Reviewing a minibinder against a Shewanella YcfL family protein

The target is a YcfL family protein from Shewanella: MRKLFFILLVGLFLGGCSTNTAGILASSTGDLKIDSPAFAQKVKVDQLKMRGKSGSLEGVATVISKISTDQHLQYKFTWYDGTGFTVDDETQGWQPLTIHGKESKQVRSVAPGTNALWFEFYVREAHSN

The starting binder is: SEEKKEALISAMLSLRDYGFEQFDKFKKENPGDDEADDAFEDALNEALRAALRISPPLMRALQ

Modelled complex:
């Protein structure tokens, strides 16, 4: 029960987190999780790809706007080894993405090492302050 | 069974590396054919996804 109280106290200490930002989580294994159907009405994520580049590998995500107005989004790549542990998660963070109405944009992440076997891509509305 | 997990992971990494080596060869043998390059890369990615989906030891450590 101490772990539950610690988690609860940390949540309270963060001072009433703002409303959860709805997003789409995609996996290079083909899985897709949609946290908010409303966000999925505005944004689609195509199937993730691996791409070879100069002796290294890149993950590629294609983000597609389904609406006619501009959107300010943020995205993150997370890489995993064959045992399911994250690889170099210290170097991965949220990146901004502005997408115009009905536009498709590709974003990329270089695999952080040869043991990075698969990745996840998370995209959501950008937080203001 | 740890030996089998390690062999499977090594085989998956080798399959990936071999696949992209073959793609590099294909591109050199078919210069300037972007449509063929895209088709090869798509097929490679589909094969990698299929292998990952049927390889349970590649699941995340925490669920």
């Amino acid at each position: 029960m101490r772990k539950l109280f610690f988690i609860l106290l940390v949540g309270l200490f963060l001072g009433g987190c703002s409303t959860n930002t709805a997003g789409i989580l995609a996996s290079s294994t083909g899985d897709l999780k949609i946290d908010s159907p409303a966000f999925a009405q505005k944004v689609k994520v195509d199937q993730l790809k691996m791409r070879g580049k100069s002796g290294s590998l890149e993950g590629v995500a294609t983000v597609i706007s389904k609406i006619s107005t501009d959107q300010h989004l943020q995205y993150k790549f997370t890489w995993y080894d064959g045992t399911g542990f994250t690889v170099d998660d210290e170097t991965q963070g949220w990146q901004p993405l502005t997408i115009h109405g009905k536009e498709s944009k590709q974003v990329r992440s270089v695999a952080p090492g040869t043991n990075a076997l698969w990745f996840e891509f998370y995209v959501r509305e950008a937080h203001s302050n | 069974s740890e030996e089998k997990k390690e062999a499977l992971i090594s085989a998956m990494l080798s399959l990936r590396d071999y696949g992209f080596e073959q793609f590099d060869k294909f591109k050199k043998e078919n210069p300037g054919d972007d449509e063929a390059d895209d088709a090869f890369e798509d097929a490679l990615n589909e094969a990698l996804r299929a292998a990952l989906r049927i390889s349970p030891p590649l699941m995340r450590a925490l669920q």

Every structure and outcome here is computed, and none is measured in an experiment.

Given E to V at position 41, the first mutant is expected to bind far more weakly than the starting design, which remains the incumbent, or best design so far. E41, on the binder's second helix, lies against target R51 and forms a salt bridge with it. Valine is short and uncharged, and the mutant has no reliable placement on the target. Losing the charge pair is a likely cause.

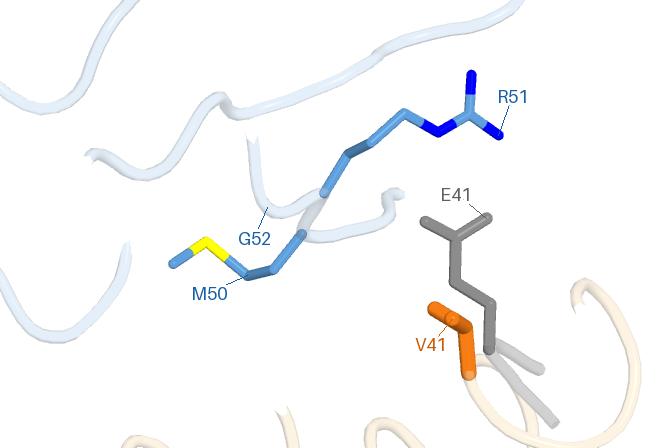
E to V at position 41, overlaid on the earlier pose, with the old side chain gray, the new one orange and target M50, R51 and G52 blue. Dashes in these pictures mark polar contacts in a single prediction; the text goes by what most predictions agree on, which may be fewer bonds.

A swap is made in the first helix: F to Y at position 20. The predicted outcome for binding is a decline. F20 rests against target M50, R51, G52 and L57. Tyrosine keeps G52 and L57 and hydrogen bonds to the M50 backbone, while binder R49 gains a bond to the backbone of target S28. These bonds apparently do not repay the lost packing against M50 and R51.

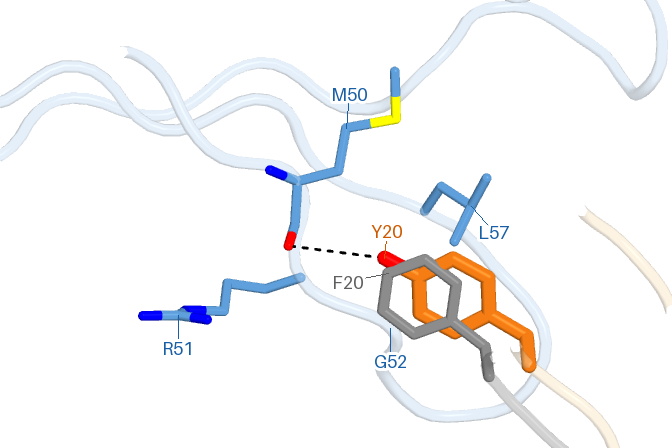
F to Y at position 20, beside target M50, R51, G52 and L57.

The sequence containing F to S at position 20 is predicted to bind much more loosely. No dependable bound arrangement emerges. Serine is small and polar, and probably cannot cover the largely nonpolar patch around target M50 and L57. Together with the tyrosine result, this suggests a preference for a large ring without a hydroxyl.

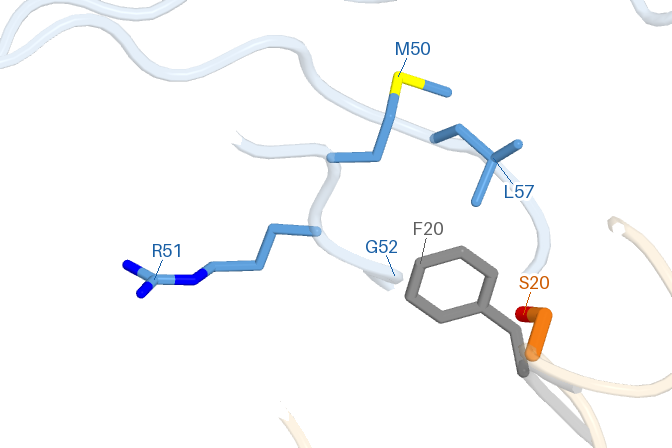
F to S at position 20, overlaid on the earlier pose, with target M50, R51, G52 and L57.

The mutant with P to A at position 57 is modelled to bind about as well as the incumbent. Neither residue at this second-helix site makes lasting contact with the target, and the swap is not kept.

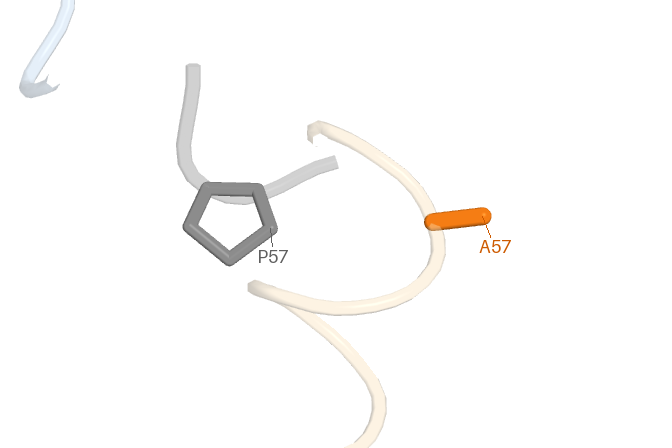
P to A at position 57, with the old binder overlaid on the new pose and no target residue near enough to draw.

With R to H at position 60 in place, the binder appears to match the incumbent in predicted binding. This site near the end of the second helix does not steadily engage the target with either side chain, which may be why its charge matters little. R60 stays.

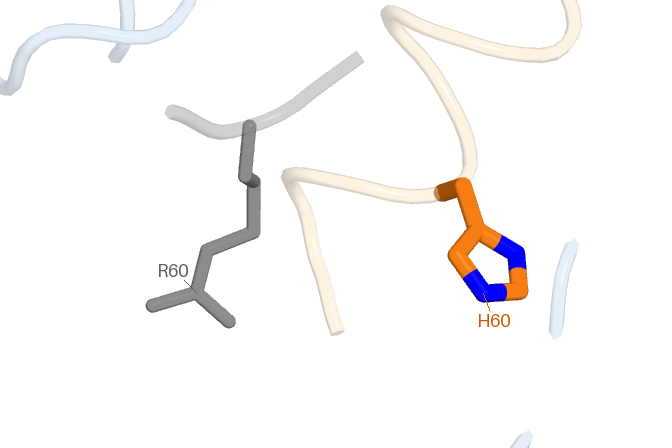
R to H at position 60, with the old binder overlaid on the new pose and no target residue in range.

With E to T at position 41, the binder is predicted to hold the target far less firmly. As with valine, its position on the target becomes uncertain. Threonine can hydrogen bond, but it lacks glutamate's reach and negative charge, so polarity alone seems insufficient opposite target R51.

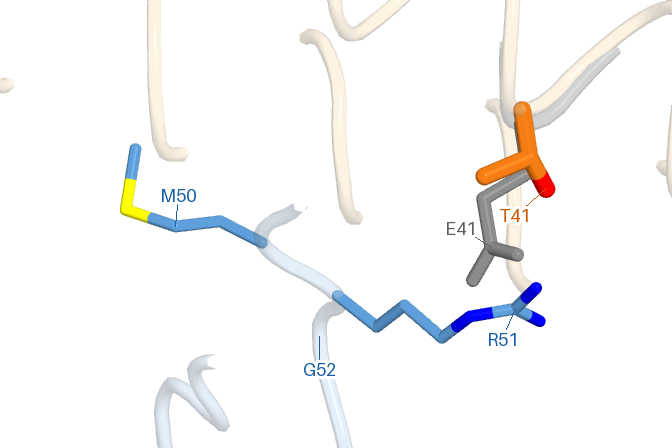
E to T at position 41, beside target M50, R51 and G52.

Given A to L at position 47, the mutant is expected to surpass the incumbent in binding, and it becomes the new incumbent. Neither alanine nor leucine at this second-helix site touches the target consistently, so the contacts do not explain the gain. Better packing within the binder is one possibility.

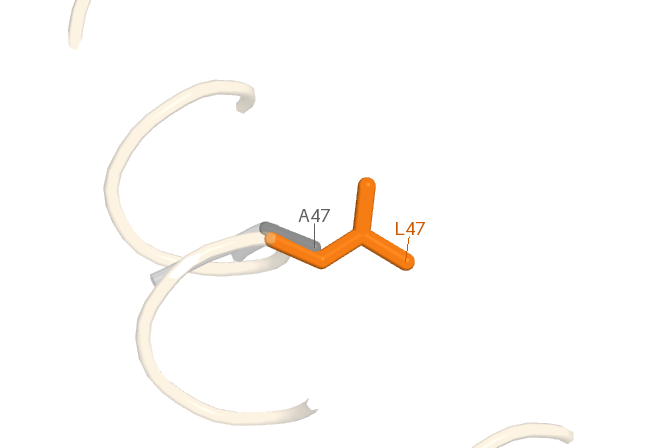
A to L at position 47, with no target residue close enough to show.

A swap is made to the binder that now carries L47: L to R at position 52. The computed outcome for binding is a steep decline. L52, on the second helix, sits against target T29, L117 and W118, whereas the arginine mutant finds no convincing fit. A long, charged side chain is probably hard to accommodate among these residues.

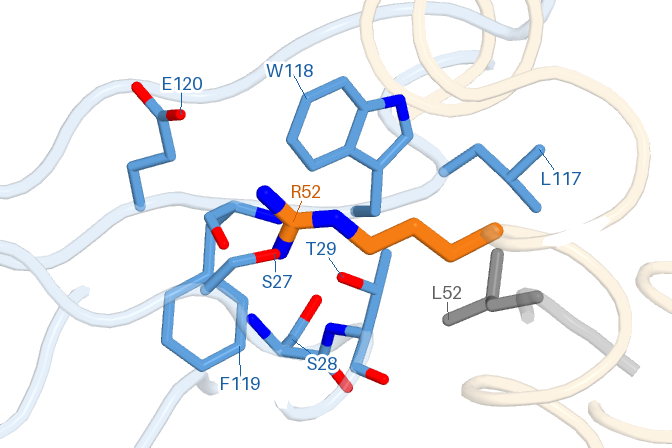
L to R at position 52, overlaid on the earlier pose, with target residues including T29, L117 and W118.

The sequence containing L to T at position 52 is predicted to bind more loosely. Threonine retains the contact with target L117 but gives up T29 and W118, and binder I9 loses target T83. The short, branched side chain may lack the reach to span this site.

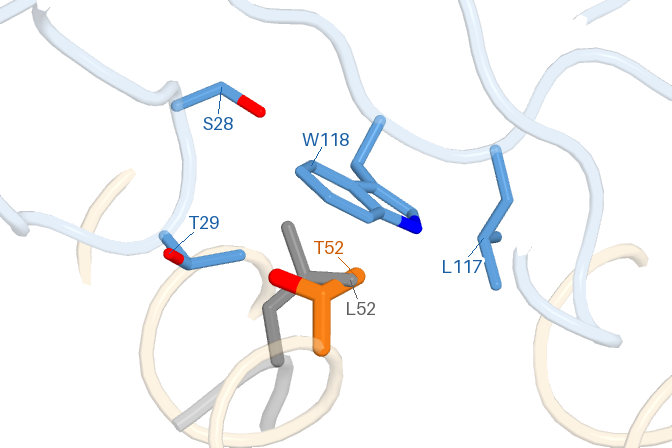
L to T at position 52, beside target S28, T29, L117 and W118.

The mutant with R to V at position 53 is modelled to bind worse. R53, on the second helix, hydrogen bonds to the backbone of target T29. Valine only grazes that residue and has no side-chain donor, so the missing bond plausibly accounts for the decline.

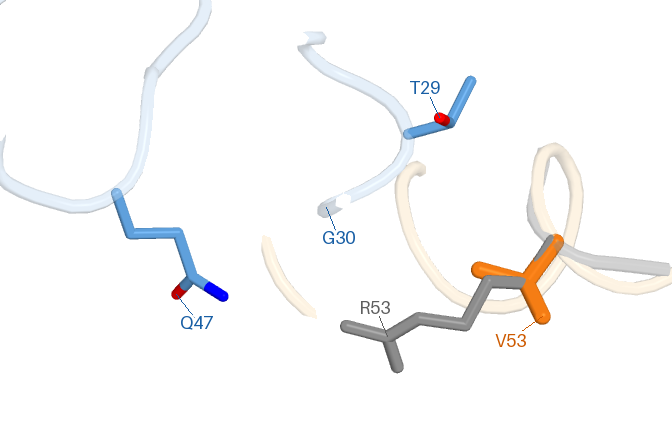
R to V at position 53, beside target T29, G30 and Q47.

With P to I at position 56 in place, the mutant is predicted to outbind the incumbent. Proline makes no sustained target contact from this part of the second helix, but isoleucine lies against target W118. Binder R53 and M59 also gain packing against target T29 and G82, respectively, while binder I9 loses T83. A nonpolar partner for the tryptophan ring probably helps, and removing proline may also alter the helix. I56 is carried forward with L47.

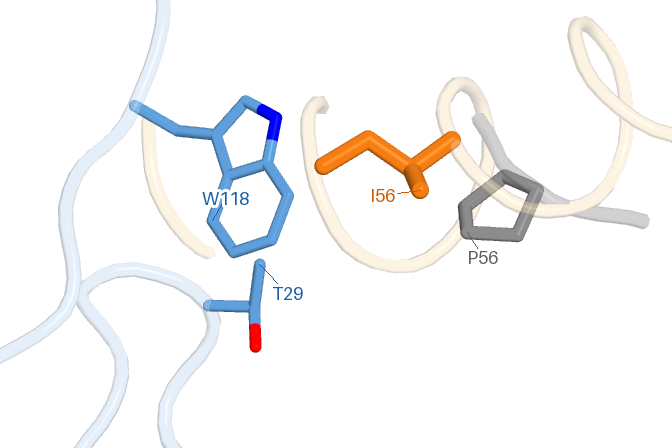
P to I at position 56, beside target T29 and W118.

With M to H at position 59, the binder is expected to hold the target about as firmly. Late in the second helix, methionine touches target G82, while histidine touches the neighbouring T83. One loop contact seems to stand in for another, and M59 stays.

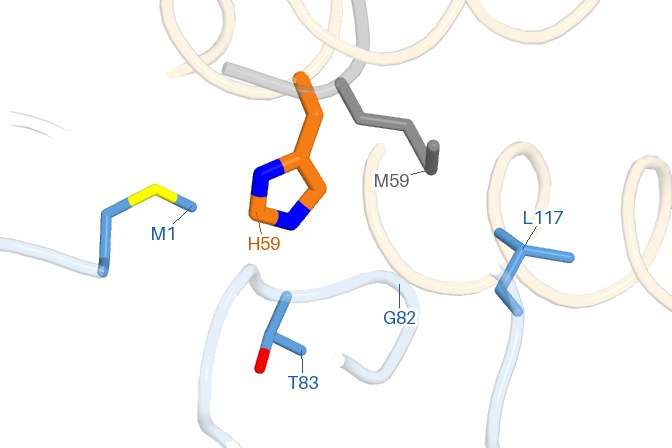
M to H at position 59, with target M1, G82, T83 and L117.

Given R to Y at position 49, the mutant is expected to fall far short of the incumbent in binding. Both side chains lie against target T29, G30 and Q47 from the second helix, but only arginine hydrogen bonds to Q47 and the L48 backbone. Binder R53 also loses its packing against target T29, although binder I9 regains T83. Since position 49 keeps its packing partners, the lost hydrogen bonds are the likeliest explanation.

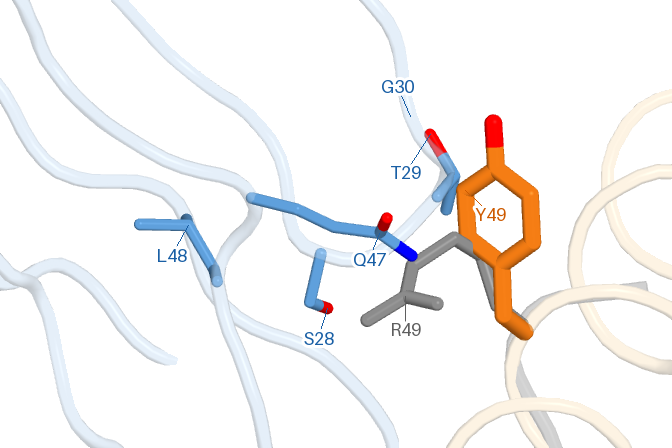
R to Y at position 49, beside target S28, T29, G30, Q47 and L48.

A swap is made to the binder: L to N at position 52. The predicted outcome for binding is an improvement. In this incumbent, leucine rests against target L117 and W118. Asparagine keeps W118 and hydrogen bonds to the L117 backbone. Binder R49 gains a bond to the target S28 backbone but loses G30, and binder M59 loses G82. The compact amide may meet the backbone with a geometry that arginine and threonine cannot offer, though those two were tried before I56 was present. N52 joins the incumbent.

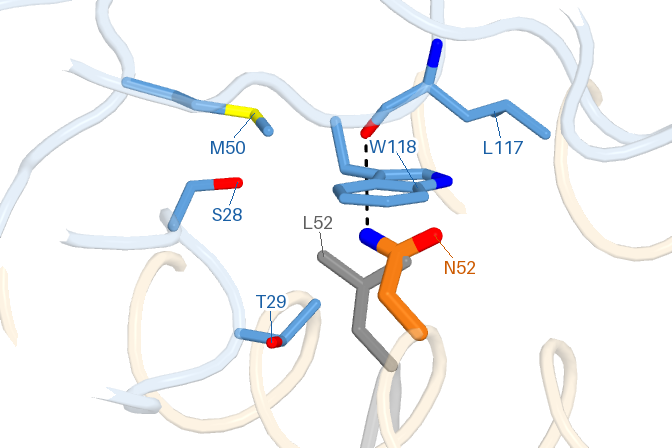
L to N at position 52, beside target S28, T29, M50, L117 and W118.

The sequence containing K to E at position 27 is computed to bind with roughly unchanged tightness. Neither residue at this first-helix site keeps up a target contact, consistent with the charge reversal having little effect. K27 is retained.

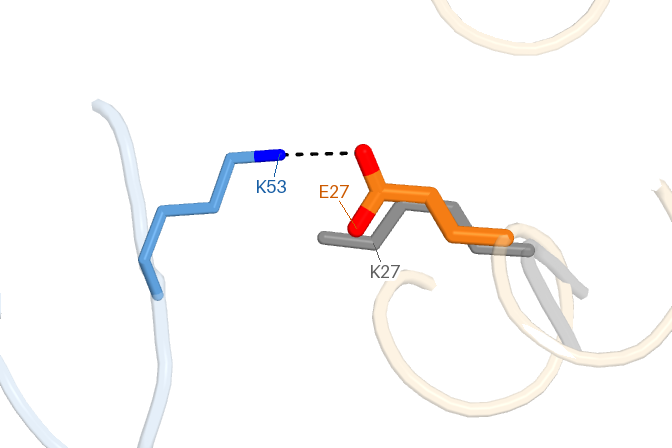
K to E at position 27, with target K53.

The mutant with D to E at position 24 is predicted to bind about as well. The swap lengthens an acidic side chain on the first helix, but neither version engages the target steadily. D24 stays.

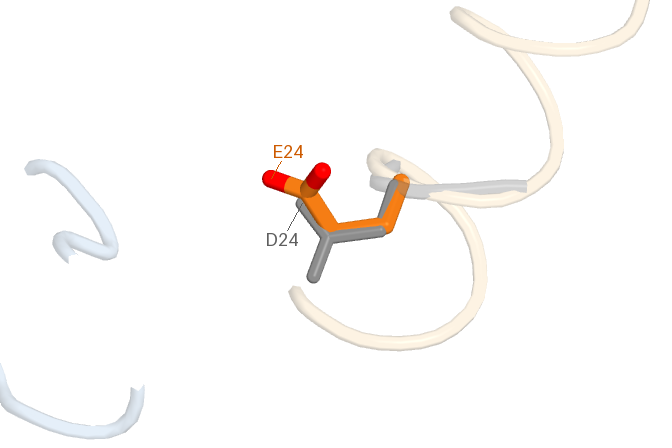
D to E at position 24, with no target residue within drawing distance.

With I to V at position 9 in place, the binder appears to match the incumbent in modelled binding. Both side chains touch target G82 from the first helix, so the smaller one seems adequate. Binder N45 loses its packing against target M50 at no evident cost, and the swap is not adopted.

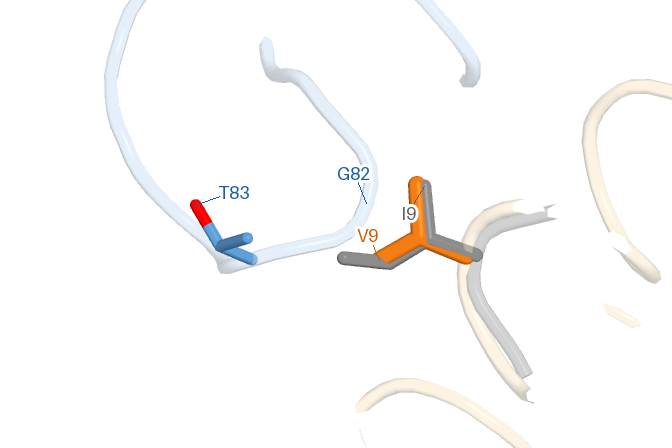
I to V at position 9, beside target G82 and T83.

The best design overall combines A to L at position 47, L to N at position 52 and P to I at position 56. Its interface is modelled with confidence, and it is predicted to bind far better than the start.

Its sequence is: SEEKKEALISAMLSLRDYGFEQFDKFKKENPGDDEADDAFEDALNELLRAANRISIPLMRALQ

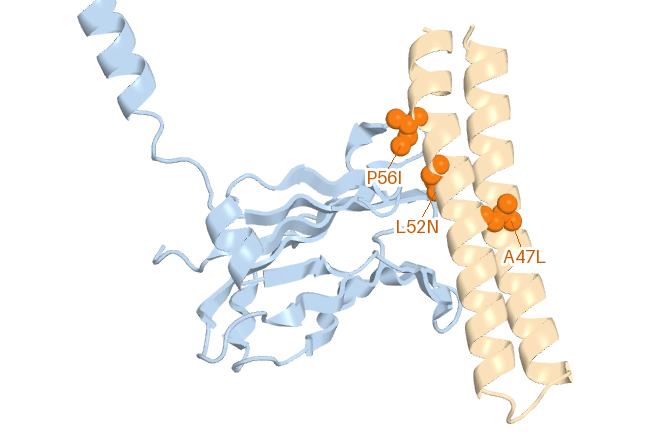
The whole final complex, with the target pale blue, the binder pale orange and the side chains that differ from the start as orange spheres.

Against this target, the predictions favor a binder that combines nonpolar packing with charge pairing and hydrogen bonds to the target's backbone. On the binder, they favor phenylalanine at 20 over target M50 and L57, glutamate at 41 opposite target R51, and isoleucine at 56 against target W118. For hydrogen bonding, they favor arginine at 49 for target Q47 and the S28 and L48 backbones, asparagine at 52 for the L117 backbone, and arginine at 53 for the T29 backbone. In the final complex, binder R53 also forms a salt bridge with target D31. Leucine at 47 is favored for reasons the contacts do not reveal.

Other binder contacts are never varied, so their importance is untested. M12 and L13 cover target L117, R16 bonds to the target T114 and A116 backbones, D42 pairs with target K49, and N45 bonds to the target M50 backbone. Binder positions 9, 24, 27, 57, 59 and 60 each tolerate the one swap tried. The predictions argue against short, uncharged residues at 41, tyrosine or serine at 20, arginine or threonine at 52, and swaps that give up the arginine hydrogen bonds at 49 or 53.